The target is the flagellar secretion chaperone FliS from an unclassified Acidobacteriota bacterium.

Target sequence: MTFATARGLASYRQVEVQSRTPLELVTMLYDGAIRFLGTARDAMNRHDIPARREALNKTLAIIAELQNTLNMDQGGEVAVELDRLYEYINMRLLDAAMRNDVAPLDEVTRILGILREGWATIAANEKVPVEAGR
Starting binder, a 92-residue minibinder: MLEEAKEYIKELKRRYEELKERARNEGDREALYQKNAVFIQLMIITNILEAIEEEGMSPSEAIREVKEQNRGLAENEESFREFFRKVEELLS

Computed backbone of the complex, before any changes:
Amino acid sequence: MTFATARGLASYRQVEVQSRTPLELVTMLYDGAIRFLGTARDAMNRHDIPARREALNKTLAIIAELQNTLNMDQGGEVAVELDRLYEYINMRLLDAAMRNDVAPLDEVTRILGILREGWATIAANEKVPVEAGR
Amino acid sequence: MLEEAKEYIKELKRRYEELKERARNEGDREALYQKNAVFIQLMIITNILEAIEEEGMSPSEAIREVKEQNRGLAENEESFREFFRKVEELLS
């Protein structure tokens, strides 16, 4: 899944460039979501319901931002696949809150990490063109 | 009151599925935005019920606190204003 995910993201990124969503903003959103998941995990372990609620809500707001940027009319299969993956993440986060169970948080953190690294690889490949010299 | 909130949650879930079909099968970007907003509404009403049941808050306290925690989410969005009005009505 990891290497196939990176290729799919690269193809999707070429279409998405016309939408003017900065790739650095995408990776910053992933980093923020992962940080809030850590906060939620710590709050769950100490049984702090208000802190867990706030941290998970912030995570979900970031996921919604990511979902709202999807180019569903021109992004093709990859946009739909990403929306399905974000839906899975959303349902796992809801389940964690309802059951007071940290395992879904750990799963989502791993998934977001994989996606984040895929975007980071694409960002590294978008650097200045290589024709600067012979 | 609690039963009415459970029925509203069922209604929101049904609407979520309907919007999801339009967003994915028709590339409908407005349905996508609405689907994602409905999911956040589902989480918010769940949070309010949790604050009442697990933290012992009154309905008005729970609504006020959860609303403030989500102030930057979509305070200027008509759908969220309508959602909170409905929740206040159901839990009053």
């Amino acid at each position: 899944m990891t290497f196939a995910t990176a290729r799919g993201l690269a193809s999707y990124r070429q279409v998405e460039v016309q939408s003017r969503t900065p790739l650095e903003l995408v990776t910053m959103l992933y980093d923020g979501a992962i940080r809030f998941l850590g906060t939620a995990r710590d709050a769950m372990n100490r049984h702090d319901i208000p802190a867990r609620r706030e941290a998970l809500n912030k995570t979900l707001a970031i996921i919604a931002e990511l979902q709202n940027t999807l180019n569903m009319d021109q992004g093709g299969e990859v946009a739909v696949e990403l929306d399905r993956l974000y839906e899975y993440i959303n349902m796992r986060l809801l389940d964690a809150a309802m059951r007071n169970d940290v395992a879904p948080l750990d799963e989502v953190t791993r998934i977001l990490g994989i996606l984040r690294e895929g975007w980071a690889t694409i960002a590294a490949n978008e650097k200045v063109p290589v024709e600067a010299g012979r | 009151m609690l039963e009415e909130a459970k029925e509203y949650i069922k209604e929101l879930k049904r609407r979520y599925e309907e919007l999801k079909e339009r967003a994915r099968n028709e590339g409908d970007r407005e349905a996508l935005y609405q689907k994602n907003a409905v999911f956040i509404q589902l989480m918010i009403i769940t949070n309010i019920l949790e604050a009442i049941e697990e933290e012992g808050m009154s309905p008005s306290e729970a609504i006020r606190e959860v609303k403030e925690q989500n102030r930057g989410l979509a305070e200027n969005e008509e759908s969220f204003r309508e959602f909170f009005r409905k929740v206040e009505e159901l839990l009053s």

Everything said below about structures, contacts and binding comes from computation, not measurement: these are plausible predictions that no experiment has checked.

The first mutant carries R15E + R29E + A51L, and its predicted affinity is far below that of the parent, which stays in place. Binder R29, on helix 2, packs on target D73 and forms a salt bridge with it; E29 has no steady contact with the target. R15, on helix 1, touches nothing on the target before or after the change, while L51 on helix 2 gains packing on target R53 where A51 made only glancing contact. The binder also shifts its pose. A likely contributor is charge: a glutamate at position 29 would repel D73 rather than attract it.

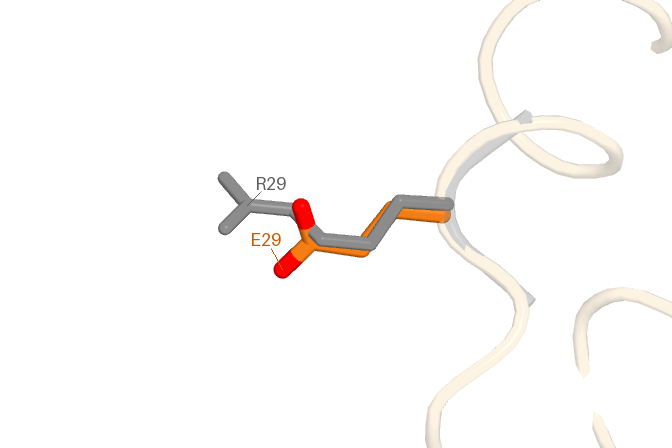
Close-up of R29E, with the old binder laid onto the new pose; the old side chain is gray and the new one orange, and no target residue is close enough to be drawn in blue. In every panel, a dashed line is a polar contact in that particular model; the text follows the consensus of the predictions, so the two can differ.

Next come F39Y + E54M, both on helix 2. Once they are made, the binder is expected to grip the target much more loosely than the parent does, so neither is kept. F39 packs on target L60, N90 and M91. Y39 keeps all three, adds L94 and forms an H-bond to the backbone of N90, while M54 gains packing on target I49. The pose shifts, and binder K20 loses its salt bridge with target E87, though K35 gains one there. The local contacts look richer, so they don't explain the large loss.

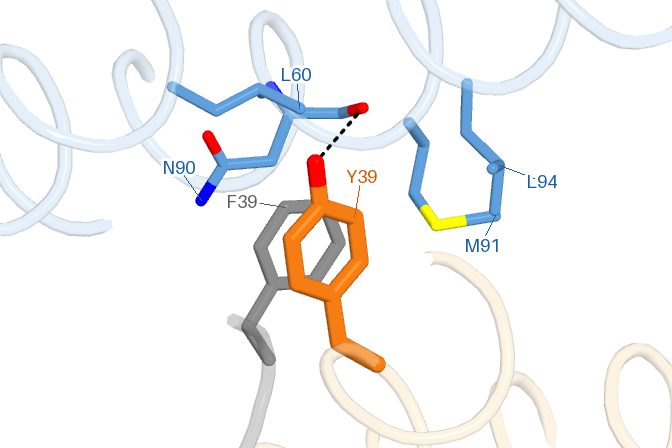
Close-up of F39Y, with target residues L60, N90, M91 and L94.

With K20R + R29Q, the binder is predicted to hold the target more firmly, and this mutant becomes the new parent. On helix 1, R20 keeps the salt bridge with target E87 that K20 made. On helix 2, Q29 gives up R29's salt bridge with target D73 but forms H-bonds to the backbone of L70 and M72, and it also packs on and H-bonds to the target's own R20. One reading is that a neutral, polar side chain suits this loop because it can pair with exposed backbone. The two substitutions were made together, so their shares can't be separated.

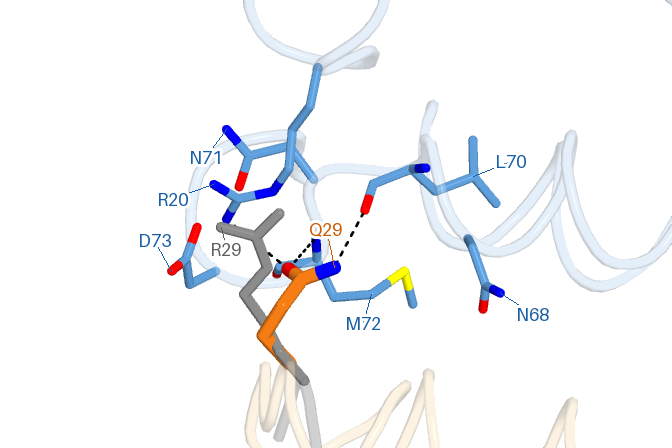
Close-up of R29Q, with target residues including R20, N68, L70, M72 and D73.

The next mutant, N36S + F39Y + M43T, changes three helix 2 positions, and its modelled affinity is greatly diminished versus the parent. In the parent, N36 packs on target Q67 and H-bonds to N68, F39 packs on L60, N90 and L94, and M43 packs on N57 and L60. The model can't place this mutant on the target with confidence, so there are no new contacts to compare. Threonine is smaller and more polar than methionine, which probably leaves the greasy surface around L60 less well covered. The parent is unchanged.

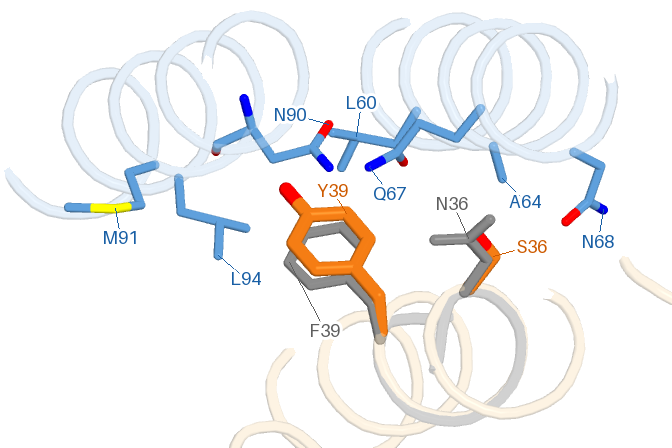
Close-up of F39Y and N36S, laid onto the earlier design's pose, with target residues including L60, Q67, N68, N90 and L94.

Once A23E + L32Y + E55K are made, the binder is predicted to grip the target far more loosely than the parent, which carries on. A23 sits on helix 1 and grazes target M72; L32, on helix 2, packs on L70 and M72. Further along helix 2, E55 packs on I49 and P50 and forms a salt bridge with R53. No reliable bound pose emerges for the mutant. The plainest suspect is E55K, which would set a positive charge against the positive R53, but the other two changes may matter as well.

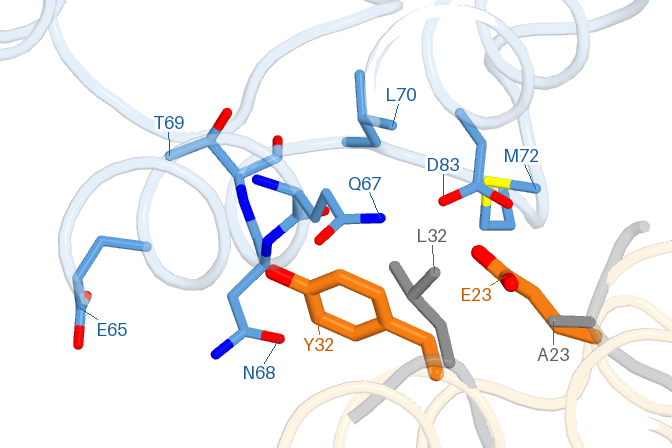
Close-up of L32Y and A23E, laid onto the earlier design's pose, with target residues including N68, L70, M72 and D83.

With M43F + T46Y + Q69I, the binder is predicted to hold the target more firmly, and all three substitutions are carried forward. On helix 2, F43 keeps M43's packing on target N57 and L60 and extends it to L56 and L94. T46 has no steady contact, whereas Y46 packs on L94, A97 and M98 and H-bonds to the backbone of A97. On helix 3, I69 packs on R53, E54 and N57, where Q69 only grazed the last two. The gain plausibly comes from larger, mostly nonpolar side chains covering more of a nonpolar surface, though nothing here ranks the three.

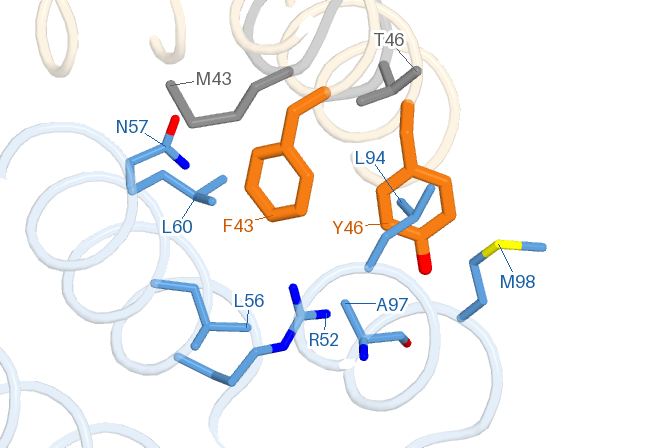
Close-up of M43F and T46Y, with target residues including L56, N57, L60, L94, A97 and M98.

N36K + F39Y + N47D is another helix 2 triple, and the prediction is a large loss of affinity versus the parent, which stands. N36 H-bonds to target Q67 and N68, F39 packs on L60, N90 and M91, and N47 packs on R53 and H-bonds to N57. The model finds no dependable pose for the mutant. Since an aspartate near R53 should be favorable on charge alone, the trouble may lie with the other two positions, but the contacts can't settle it.

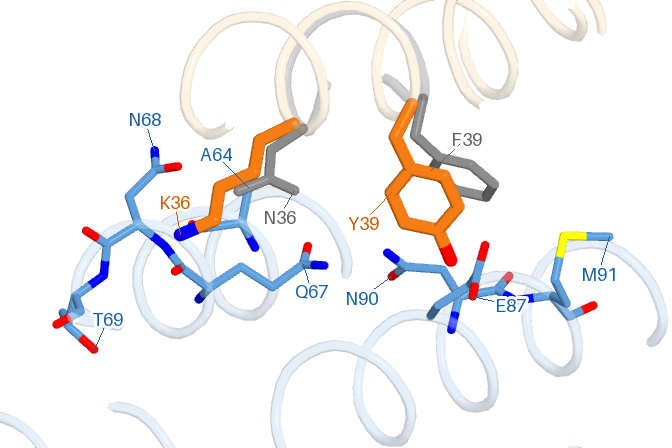
Close-up of F39Y and N36K, laid onto the earlier design's pose, with target residues including Q67, N68, N90 and M91.

Once F43R + E50Y + E55R are made, all on helix 2, the binder is expected to grip the target much more loosely than the parent, and none is kept. F43 packs on target L56, N57, L60 and L94. E50 packs on I49 and forms salt bridges with R52 and R53, and E55 packs on I49 and P50 and pairs with R53. Again the mutant has no trustworthy pose. It would bring a charge to a nonpolar patch and remove both acids facing the target's arginines, which is probably too much at once.

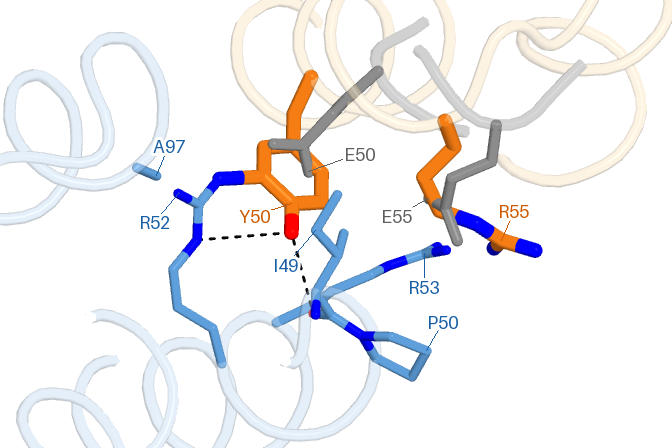
Close-up of E50Y and E55R, with target residues I49, P50, R52, R53 and A97.

With R24Q + E50R, the binder is predicted to hold the target about as firmly as before, and the parent is retained. On helix 1, R24 packs on target V80, D83 and R84 and forms salt bridges with D83 and E87; Q24 still packs on V80 and H-bonds to D83, R84 and E87. On helix 2, R50 loses E50's salt bridges and lies near the like-charged R52, but it packs on M98 and H-bonds to that residue's backbone. The new polar contacts may offset the lost charge pairs.

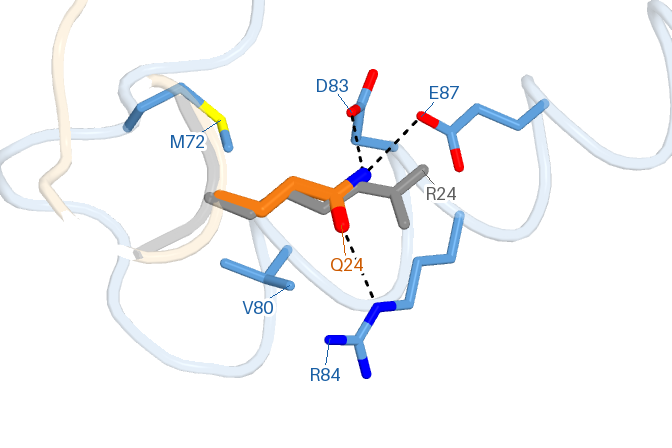
Close-up of R24Q, with target residues M72, V80, D83, R84 and E87.

N25E + V87A pairs a helix 1 change with one on helix 4, and the predicted affinity is essentially that of the parent, which remains. Neither N25 nor V87 has a steady contact with the target, and neither do E25 and A87. The simplest inference is that both positions lie outside the interface and tolerate these changes.

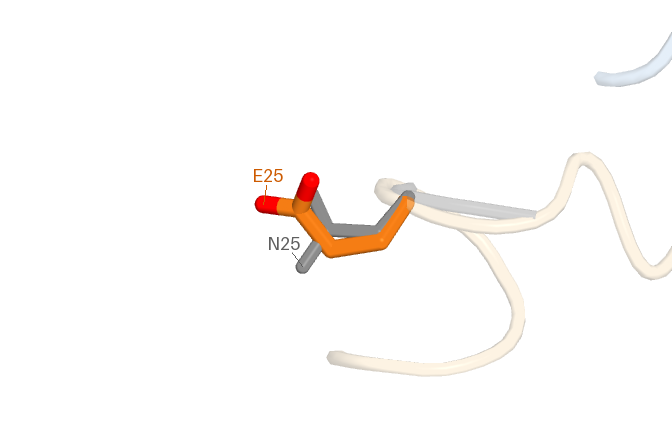
Close-up of N25E; no target residue is close enough to be drawn.

Once K35Y + F43M + E50N are made on helix 2, the binder is predicted to grip the target far more loosely than the parent, which is kept. K35 forms a salt bridge with target D83, F43 packs on L56, N57, L60 and L94, and E50 pairs with R52 and R53. The model offers no confident placement for the mutant. Two charged side chains become neutral and an aromatic one is lost, so weaker charge pairing and packing are both plausible causes.

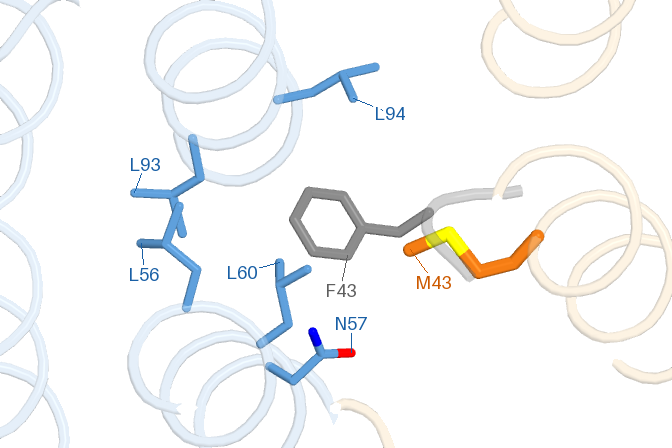
Close-up of F43M, laid onto the earlier design's pose, with target residues L56, N57, L60, L93 and L94.

With Q29A + E50A, both on helix 2, the binder is predicted to hold the target less firmly, and the parent stays. A29 loses Q29's H-bonds to the backbone of target L70 and M72. A50 loses the salt bridges with R52 and R53 and packs on M98 instead. Nearby, Y46 no longer reaches A97. Alanine is small and nonpolar, so it can't replace the polar contacts at either position.

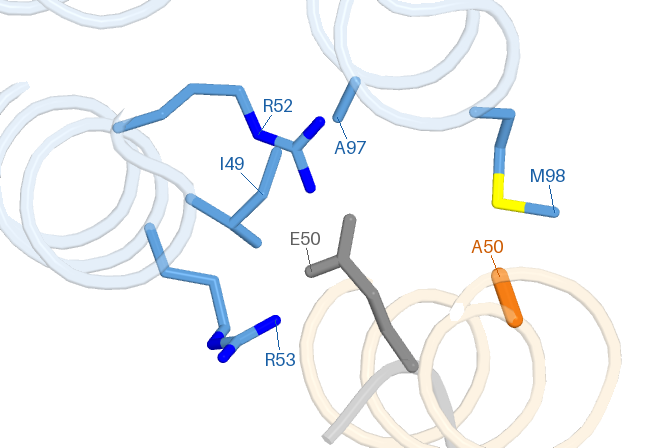
Close-up of E50A, with target residues I49, R52, R53, A97 and M98.

The next mutant is R20H + Q29R, and its predicted affinity is diminished versus the parent, which is retained. On helix 1, H20 H-bonds to target E87 in place of R20's salt bridge. On helix 2, R29 keeps the H-bond to the backbone of L70 but loses the one to M72. Binder R24 also loses its salt bridges with D83 and E87, although K35 gains one with E87. Histidine is usually less positively charged than arginine, which may weaken the pull on this acidic patch.

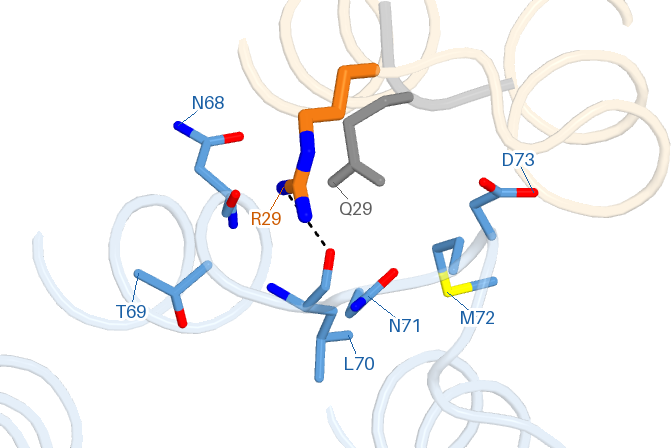
Close-up of Q29R, with target residues including N68, L70, M72 and D73.

Once R20D + F43M are made, the binder is expected to grip the target much more loosely than the parent, so neither is adopted. D20, on helix 1, sits close to target D83 and E87, which share its negative charge, and binder R24 loses its salt bridges with both. M43, on helix 2, still packs on N57, L60 and L94 but no longer on L56. Repulsion around D20 is the likelier main cause, though the smaller side chain at position 43 may add to it.

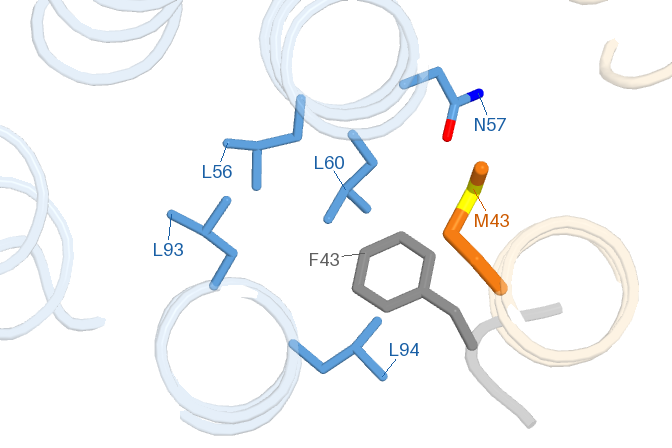
Close-up of F43M, with target residues L56, N57, L60, L93 and L94.

With Q29D + E50P + E55K, again all on helix 2, the binder is predicted to hold the target far less firmly, and the parent carries on. At stake are Q29's H-bonds to the backbone of target L70 and M72, E50's salt bridges with R52 and R53, and E55's salt bridge with R53. The mutant yields no convincing pose. Proline commonly disrupts helices, so E50P may damage the binder's own fold as well as its contacts.

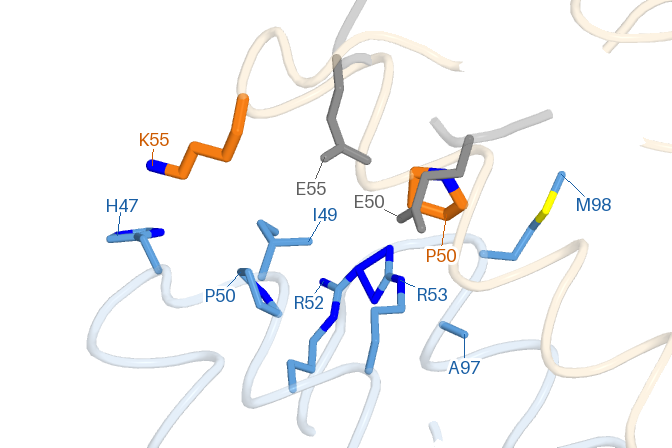
Close-up of E50P and E55K, with target residues including I49, P50, R52, R53 and M98.

A23M + K35Y + N47Y puts three larger side chains at the interface, and the predicted affinity is greatly diminished versus the parent. M23, on helix 1, packs on target M72 and D83. On helix 2, Y35 swaps K35's salt bridge with D83 for H-bonds to Q67 and D83, and Y47 stays on R53 but loses N47's H-bond to N57. F43 also loses its packing on L56 and N57. The added bulk may push F43 out of place, but with so many contacts gained, the size of the loss isn't fully explained.

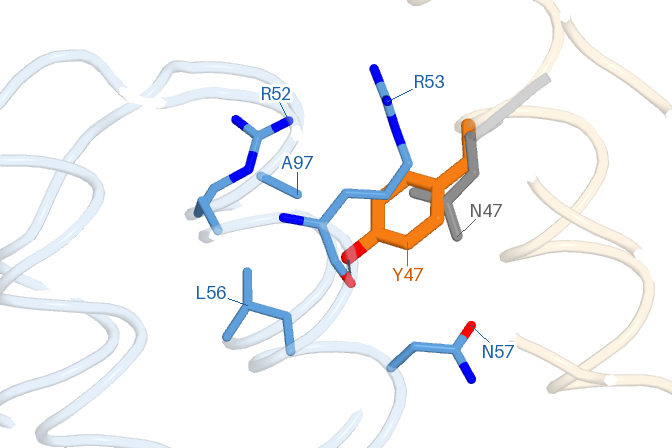
Close-up of N47Y, with target residues R52, R53, L56, N57 and A97.

The best design by prediction is therefore the parent that has stood since M43F + T46Y + Q69I. It differs from the starting binder by K20R, R29Q, M43F, T46Y and Q69I.

Final binder: MLEEAKEYIKELKRRYEELRERARNEGDQEALYQKNAVFIQLFIIYNILEAIEEEGMSPSEAIREVKEINRGLAENEESFREFFRKVEELLS

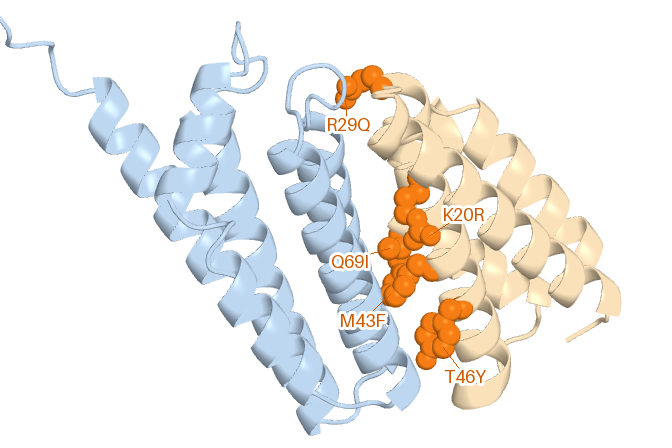
The whole final complex, with the target in pale blue, the binder in pale orange and the side chains that differ from the start as orange spheres.

What the predictions favor against this target is a long helix 2 with a nonpolar center and matched charges around it. At the center, position 43 favors a large aromatic: phenylalanine arrives with a gain, while threonine, arginine and a return to methionine all appear in much weaker mutants, always with other changes. F39 is best left alone, since tyrosine there accompanies a large loss in every mutant that has it. Y46 and I69 extend the nonpolar cover toward target L94, A97 and M98 and toward N57, though neither has been tested alone.

On the acidic side, target D83 and E87 favor positive binder residues at positions 20 and 35. Arginine at 20 fares better than histidine or aspartate, and K35Y appears only in much weaker mutants. R24 can apparently become glutamine without net cost, at least alongside E50R. Near target L70 and M72, position 29 favors glutamine; acids there go with large losses, and alanine and arginine with plain ones.

At the other end, target R52 and R53 favor acids. E55 should stay, since lysine or arginine there always accompanies a large loss. E50 is less clear-cut: arginine is tolerated in one pairing, but tyrosine, asparagine and proline all sit in much weaker mutants. N36 and N47 are also safest unchanged, though their own effects were never isolated. Changes away from the interface, such as N25E and V87A, look neutral. The main things to avoid are like charges facing each other, polar or charged side chains in the nonpolar center, and extra bulk where the fit is already close.